Student: The target is an arsenate reductase family protein from Campylobacterales: MFYVKKKIVFYEKPGCLGNKKQKELLKENGLELEVKSILDTKWDKKTLESFFIGLEKHEIVNESAPKIKKGEIDLNSITKEQLIYKMISDPILIKRPLIIAGESNICGFDIEKLNESLNLNISTTKKIGVCEGSNETCN

The starting design is a 65-residue minibinder: QSYPFEIILPFASEKFVEELKKRFGDKFLYKFEGNTLYVYIPNKYAHLFDSVVALIEELEEKENQ

This is the structural model for those sequences.
Amino acid sequence: MFYVKKKIVFYEKPGCLGNKKQKELLKENGLELEVKSILDTKWDKKTLESFFIGLEKHEIVNESAPKIKKGEIDLNSITKEQLIYKMISDPILIKRPLIIAGESNICGFDIEKLNESLNLNISTTKKIGVCEGSNETCN
Amino acid sequence: QSYPFEIILPFASEKFVEELKKRFGDKFLYKFEGNTLYVYIPNKYAHLFDSVVALIEELEEKENQ
């Protein structure tokens, strides 16, 4: 007879209500979380690219970030590589959460990838922790 | 250091560790606390999780015979 504990690294924005709900769901499903601040992490190009494999610019960016909302960054006018350099300088631009699960680096709250990476069975029928209907709590 | 998988065997002999080492070498870490064996699988060897579990199940079946 034996027990298994499954652990992930979860990069959040501290105080984000959406990230809080996501962590609660993962803990309810038996995961142990090592929580880190996406804003307090010193990112580099190679590390961010490992989370973004196969993803387009709109799939890796936090569209609620101040520079996006103010029009200071036009995604259509820059390359994915230029966007990543901006994320290193201004991590609020990174789509949240970033998750490390086994050998997988996951961008966004992707339950299907998480289930595959750790052999889990978390329900995918509900969208949890998107910043819909929140005016100011998930920038 | 974080590990994605921790396997806890409440009652395990050192023979469990010997068999794990035979199959997996030094690709896992372990400790005993009393009779309880803790097995840790590092991130870079996470793909071995199912194989480690299968061996543990096999060893437990042999012990019941």

Which part of the target matters here?

Tutor: The site includes target strand residues Y3 to K7, E32, I100 and A101, loop residues M1, F2, G102 and E103, and helix residues S117 and L118. Nothing is measured in a lab: the structures and the effect of each edit all come from computer prediction. The starting design has no reliable placement on the target. It is our first template, meaning the best design so far, on which each trial builds.

Student: What does I8P+E60K do to the binder?

Tutor: I8 is in its first strand and E60 in its second helix, neither with known contacts. Predicted binding is weaker. Proline lacks a backbone NH and may disrupt the strand, though either edit could be responsible.

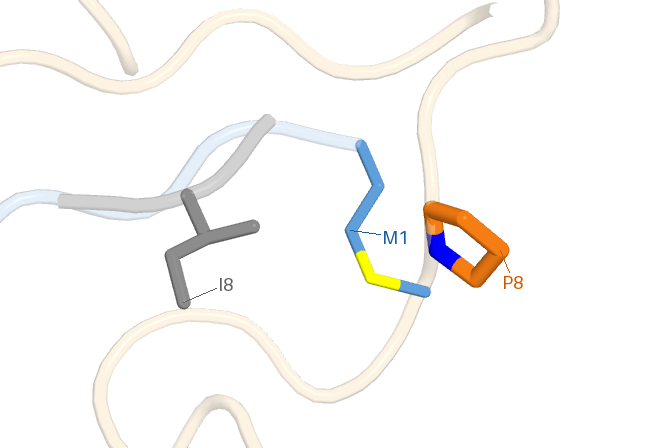
Binder edit I8P is shown near target M1, with the old side chain gray, the new one orange and target residues blue. Here and below, any dashes link polar atoms that lie close in one sampled model; a bond that most other predictions lack is treated as absent in the text.

Student: And E60Y by itself?

Tutor: This swaps the helix glutamate, with no known partner, for an aromatic ring. Predicted binding is about the same, and the placement remains uncertain, so the template stays.

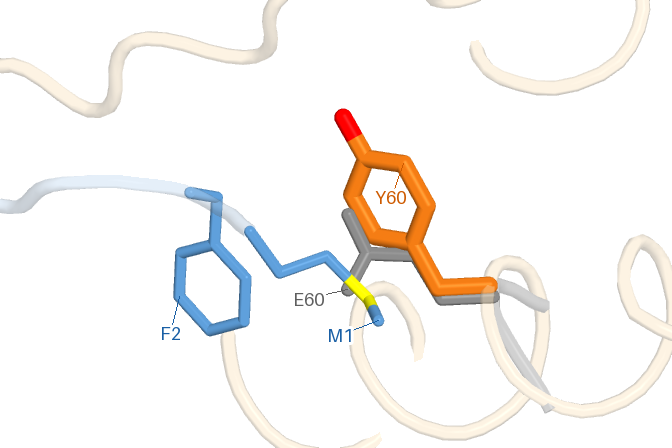
Binder edit E60Y is shown with target M1 and F2.

Student: What about I8V+T36I?

Tutor: These shorten a first-strand side chain and make a third-strand one more hydrophobic, at positions without established contacts. The pair is predicted to diminish binding. There is no dependable pose to explain why.

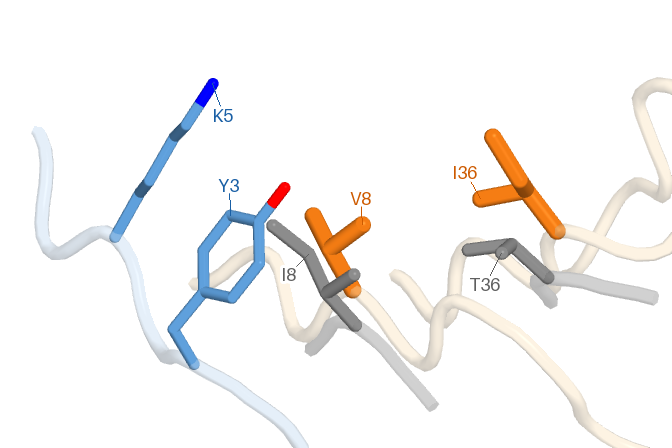
Binder edits I8V+T36I are shown with target Y3 and K5.

Student: How does I8W fare?

Tutor: It puts a bulky ring in place of the same unplaced isoleucine. Predicted binding is weaker. Tryptophan may be too large, but no trustworthy contacts confirm that.

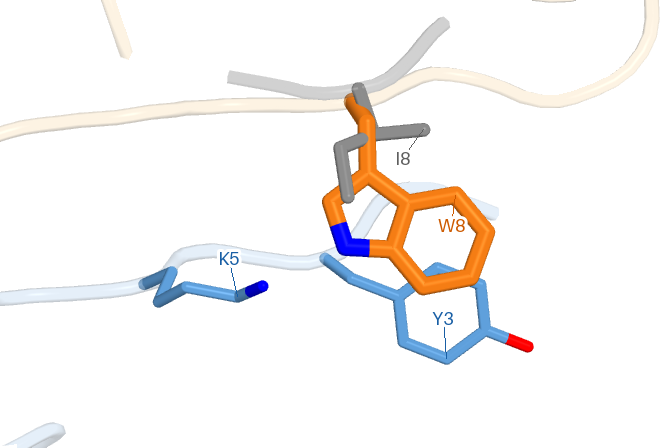
Binder edit I8W appears beside target Y3 and K5.

Student: What happens with I56Q+E60K?

Tutor: Both sit in the second helix, with partners unknown. One makes a hydrophobic position polar and the other reverses a charge. Together they are predicted to diminish binding. Both trials containing E60K have lost ground, but neither isolates it.

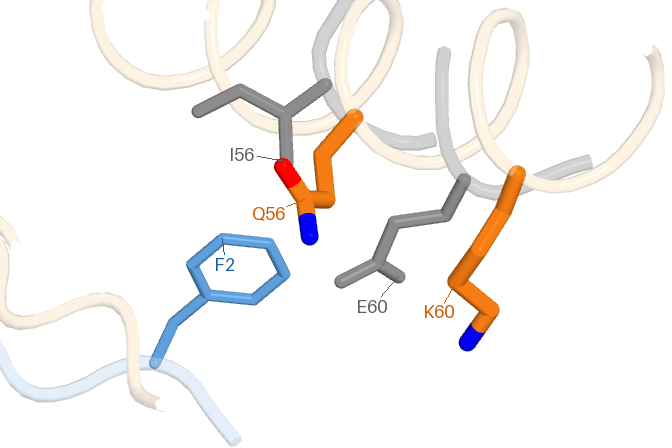
Binder edits I56Q+E60K are shown with target F2.

Student: And E57R?

Tutor: That reverses another charge on the same helix, where the glutamate has no assignable contacts. Predicted binding is essentially unchanged, still without a settled pose, and the edit is dropped.

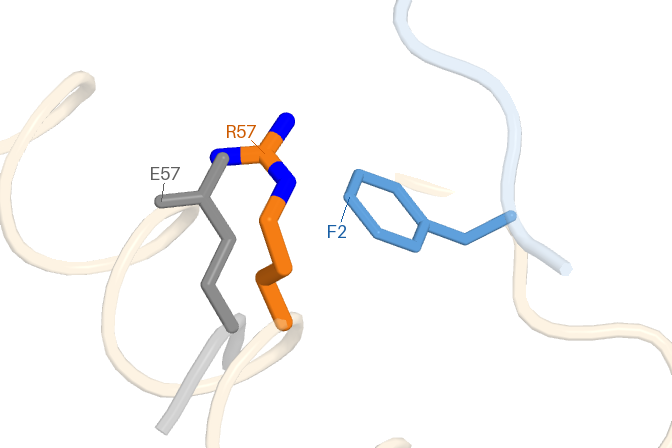
Binder edit E57R appears with target F2.

Student: What does E6K+I8L do?

Tutor: It reverses a charge and moves a side-chain branch in the first strand, whose contacts are undefined. Binding is predicted to be weaker. Leucine generally favors strands less than isoleucine does, but the two effects cannot be separated.

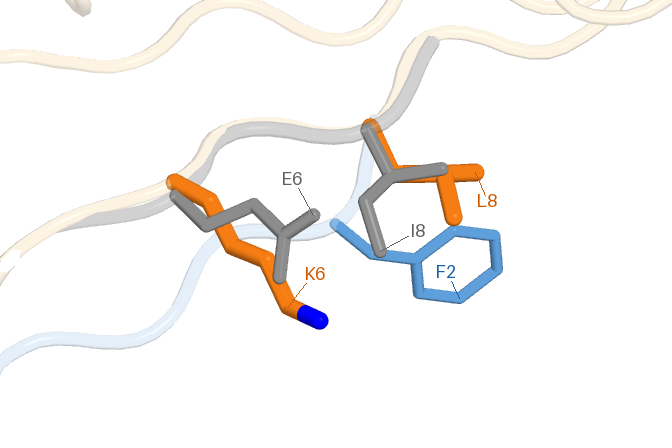
Binder edits E6K+I8L are shown with target F2.

Student: What about F5Q?

Tutor: F5, also in the first strand and without known partners, trades its ring for a polar amide. This is predicted to diminish binding. The ring may matter, although there are no reliable contacts to show how.

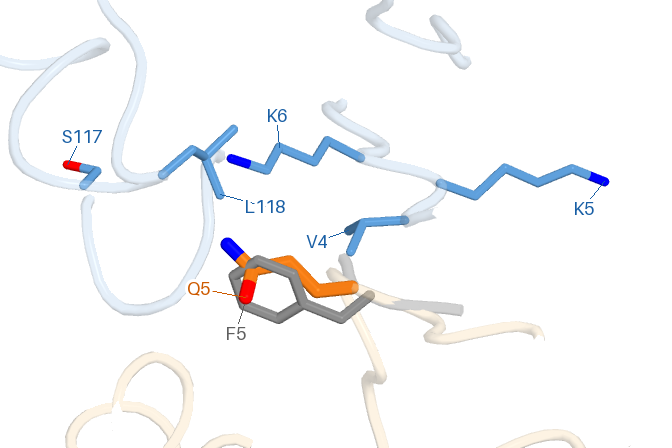
Binder edit F5Q is shown with target V4, K5, K6, S117 and L118.

Student: And F5Y?

Tutor: The same unplaced ring gains a hydroxyl. This is predicted to boost binding greatly, and the F5Y design becomes the template. The binder now has a credible pose, with its Y5 resting against target K6 and L118. Its first strand pairs with the target's through backbone hydrogen bonds: binder P4 to target K7, binder E6 to target K5, and binder I8 to target Y3. Tyrosine plausibly suits a partly exposed patch, covering leucine and the lysine's carbon chain while its hydroxyl faces water. No hydrogen bond from that hydroxyl appears, so the size of the gain is not fully explained.

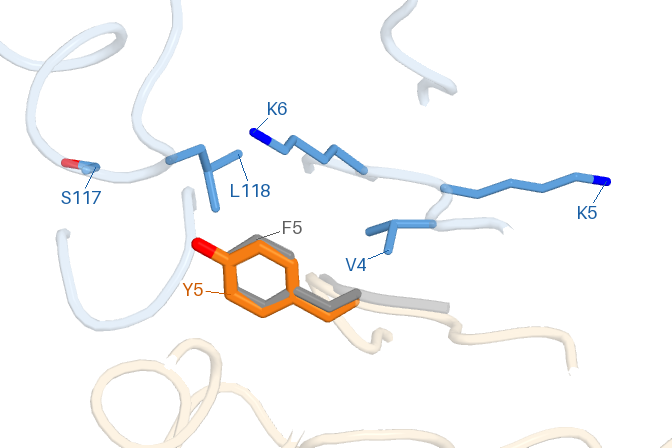
Binder edit F5Y is shown with target V4, K5, K6, S117 and L118.

Student: What does P10K+I56K do on this template?

Tutor: Binder P10, in a loop, lies against target Y3, and binder I56 against target F2. Predicted binding is much weaker, and the pose becomes uncertain. Charged lysines probably replace these nonpolar contacts poorly, though either edit could dominate.

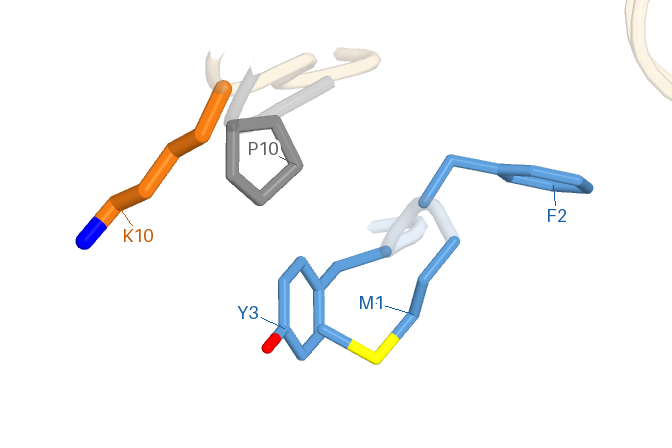
Binder edit P10K appears with target M1, F2 and Y3.

Student: How about P4D+H47N?

Tutor: Besides its backbone bond to target K7, binder P4 touches target G102. Binder H47, in the second helix, leans on target E103 and hydrogen bonds to it through both backbone and side chain. The pair is predicted to diminish binding sharply, leaving no reliable placement. Asparagine may fail to reproduce histidine's contacts, or aspartate may suit the strand poorly.

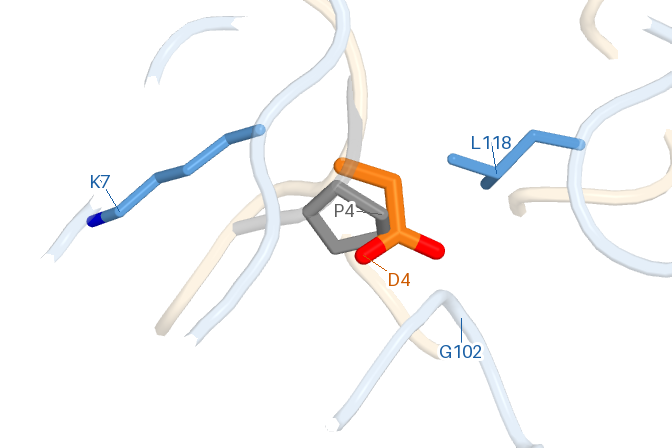
Binder edit P4D is shown with target K7, G102 and L118.

Student: What does I8V do alone?

Tutor: Binder I8 pairs with the backbone of target Y3 and rests against target K5. With valine, predicted binding is far weaker. The backbone bond survives, but V8 touches target Y3 instead of K5. Binder P10 also loses its contact with target Y3, and binder N43 its hydrogen bond to the backbone of target G102. Removing one carbon seems to shift how the binder sits.

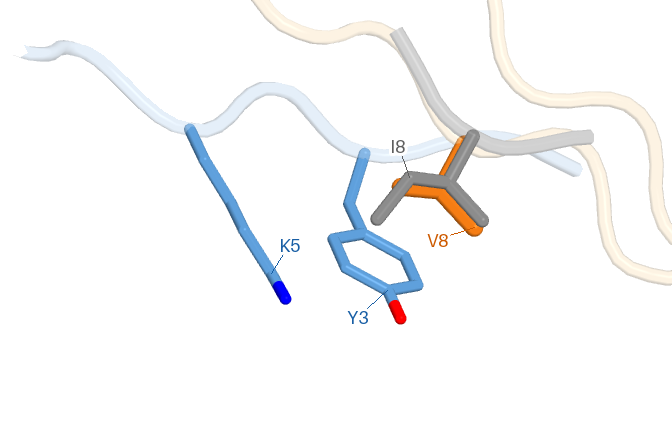
Binder edit I8V appears beside target Y3 and K5.

Student: And I8E?

Tutor: This puts an acid where isoleucine meets target K5 and pairs with target Y3. It is predicted to diminish binding greatly, and no dependable pose remains. A nearby lysine does not guarantee a useful salt bridge: this position probably needs nonpolar contact with the lysine's carbon chain.

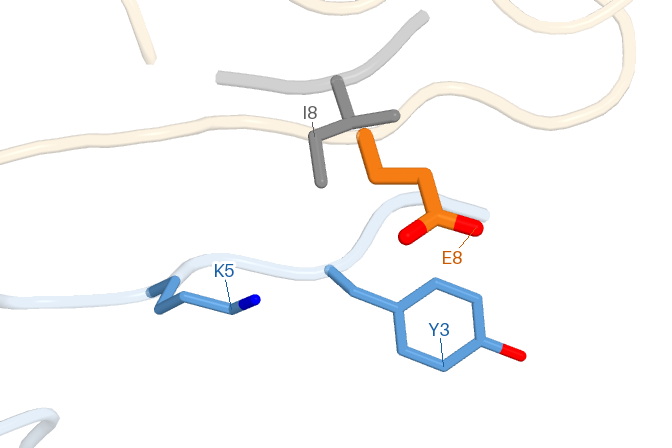
Binder edit I8E is shown with target Y3 and K5.

Student: What about E6D?

Tutor: Binder E6 touches target K5, bonds to its backbone, and lies near the like charge of target E32. Predicted binding is much weaker with aspartate, and the placement is lost. Since the charge is unchanged, shorter reach or a lower preference for strands is the likely cause.

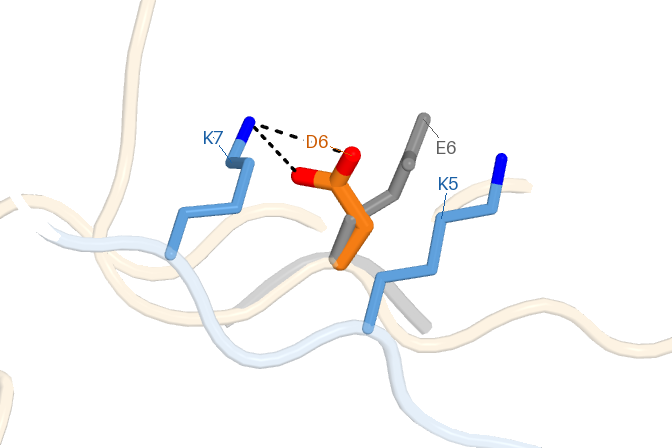
Binder edit E6D appears with target K5 and K7.

Student: How does Y5M fare?

Tutor: It replaces the ring lying against target K6 and L118 with a flexible hydrophobic chain. Binding is predicted to be far weaker, with no settled pose. Taken with phenylalanine and glutamine, this suggests the position needs both the ring and its hydroxyl.

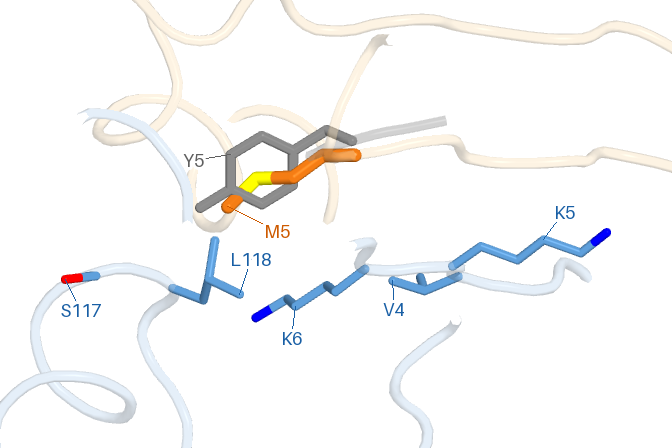
Binder edit Y5M is shown with target V4, K5, K6, S117 and L118.

Student: And P4A+E60Q?

Tutor: Binder P4 pairs with target K7 and touches target G102, while binder E60 contacts target M1 and hydrogen bonds to its backbone. The pair is predicted to boost binding greatly, and both edits enter the template. A4 keeps the backbone bond but no longer touches target G102, and Q60 keeps both interactions with target M1. Binder Y3 gains a contact with target K7, while binder E6 stops packing against target K5. Alanine may let the strand relax, or removing the charge at position 60 may help. Neither edit is tested alone.

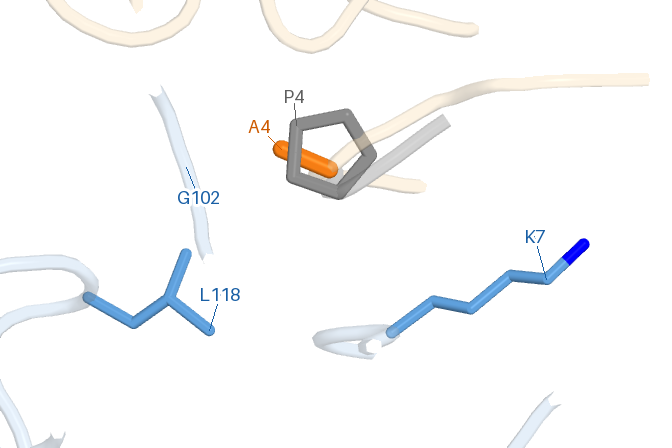
Binder edit P4A appears with target K7, G102 and L118.

Student: Which design is best overall?

Tutor: The one carrying P4A+F5Y+E60Q, with a confidently modelled interface and far stronger predicted binding than the start: QSYAYEIILPFASEKFVEELKKRFGDKFLYKFEGNTLYVYIPNKYAHLFDSVVALIEELQEKENQ

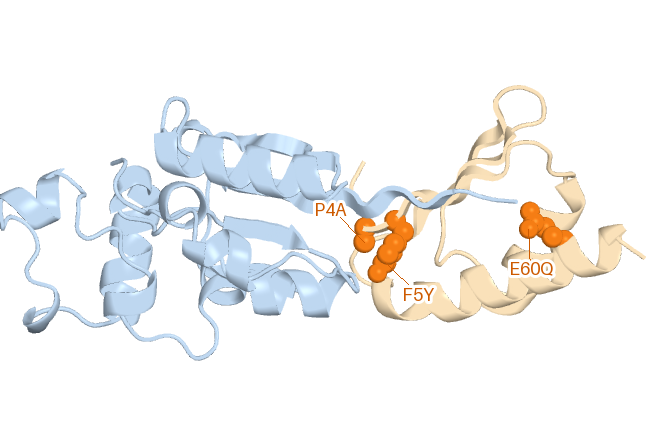
The whole final complex shows the target in pale blue and the binder in pale orange, with side chains that differ from the start as orange spheres.

Student: So what does this target want from a binder?

Tutor: The predictions favor a strand whose positions 4, 6 and 8 pair with the backbone of target K7, K5 and Y3. Along that binder strand, the clearest preferences are tyrosine at 5, glutamate over aspartate at 6, and isoleucine at 8. Small alanine at 4 and neutral glutamine at 60 are supported only together.

Around the strand, binder I7, V53, I56 and E57 surround target F2, binder F49 meets target V4, and binder P10 covers target M1 and Y3. Binder N43, A46 and H47 hydrogen bond to the target's G102 and E103 loop. Their individual contributions are less certain.

The predictions argue against replacing the binder's Y5, shortening its E6, or making its position 8 smaller, bulkier or acidic. They also disfavor P10K+I56K and P4D+H47N as pairs. On this paired strand, even one carbon or one hydroxyl can change predicted binding greatly.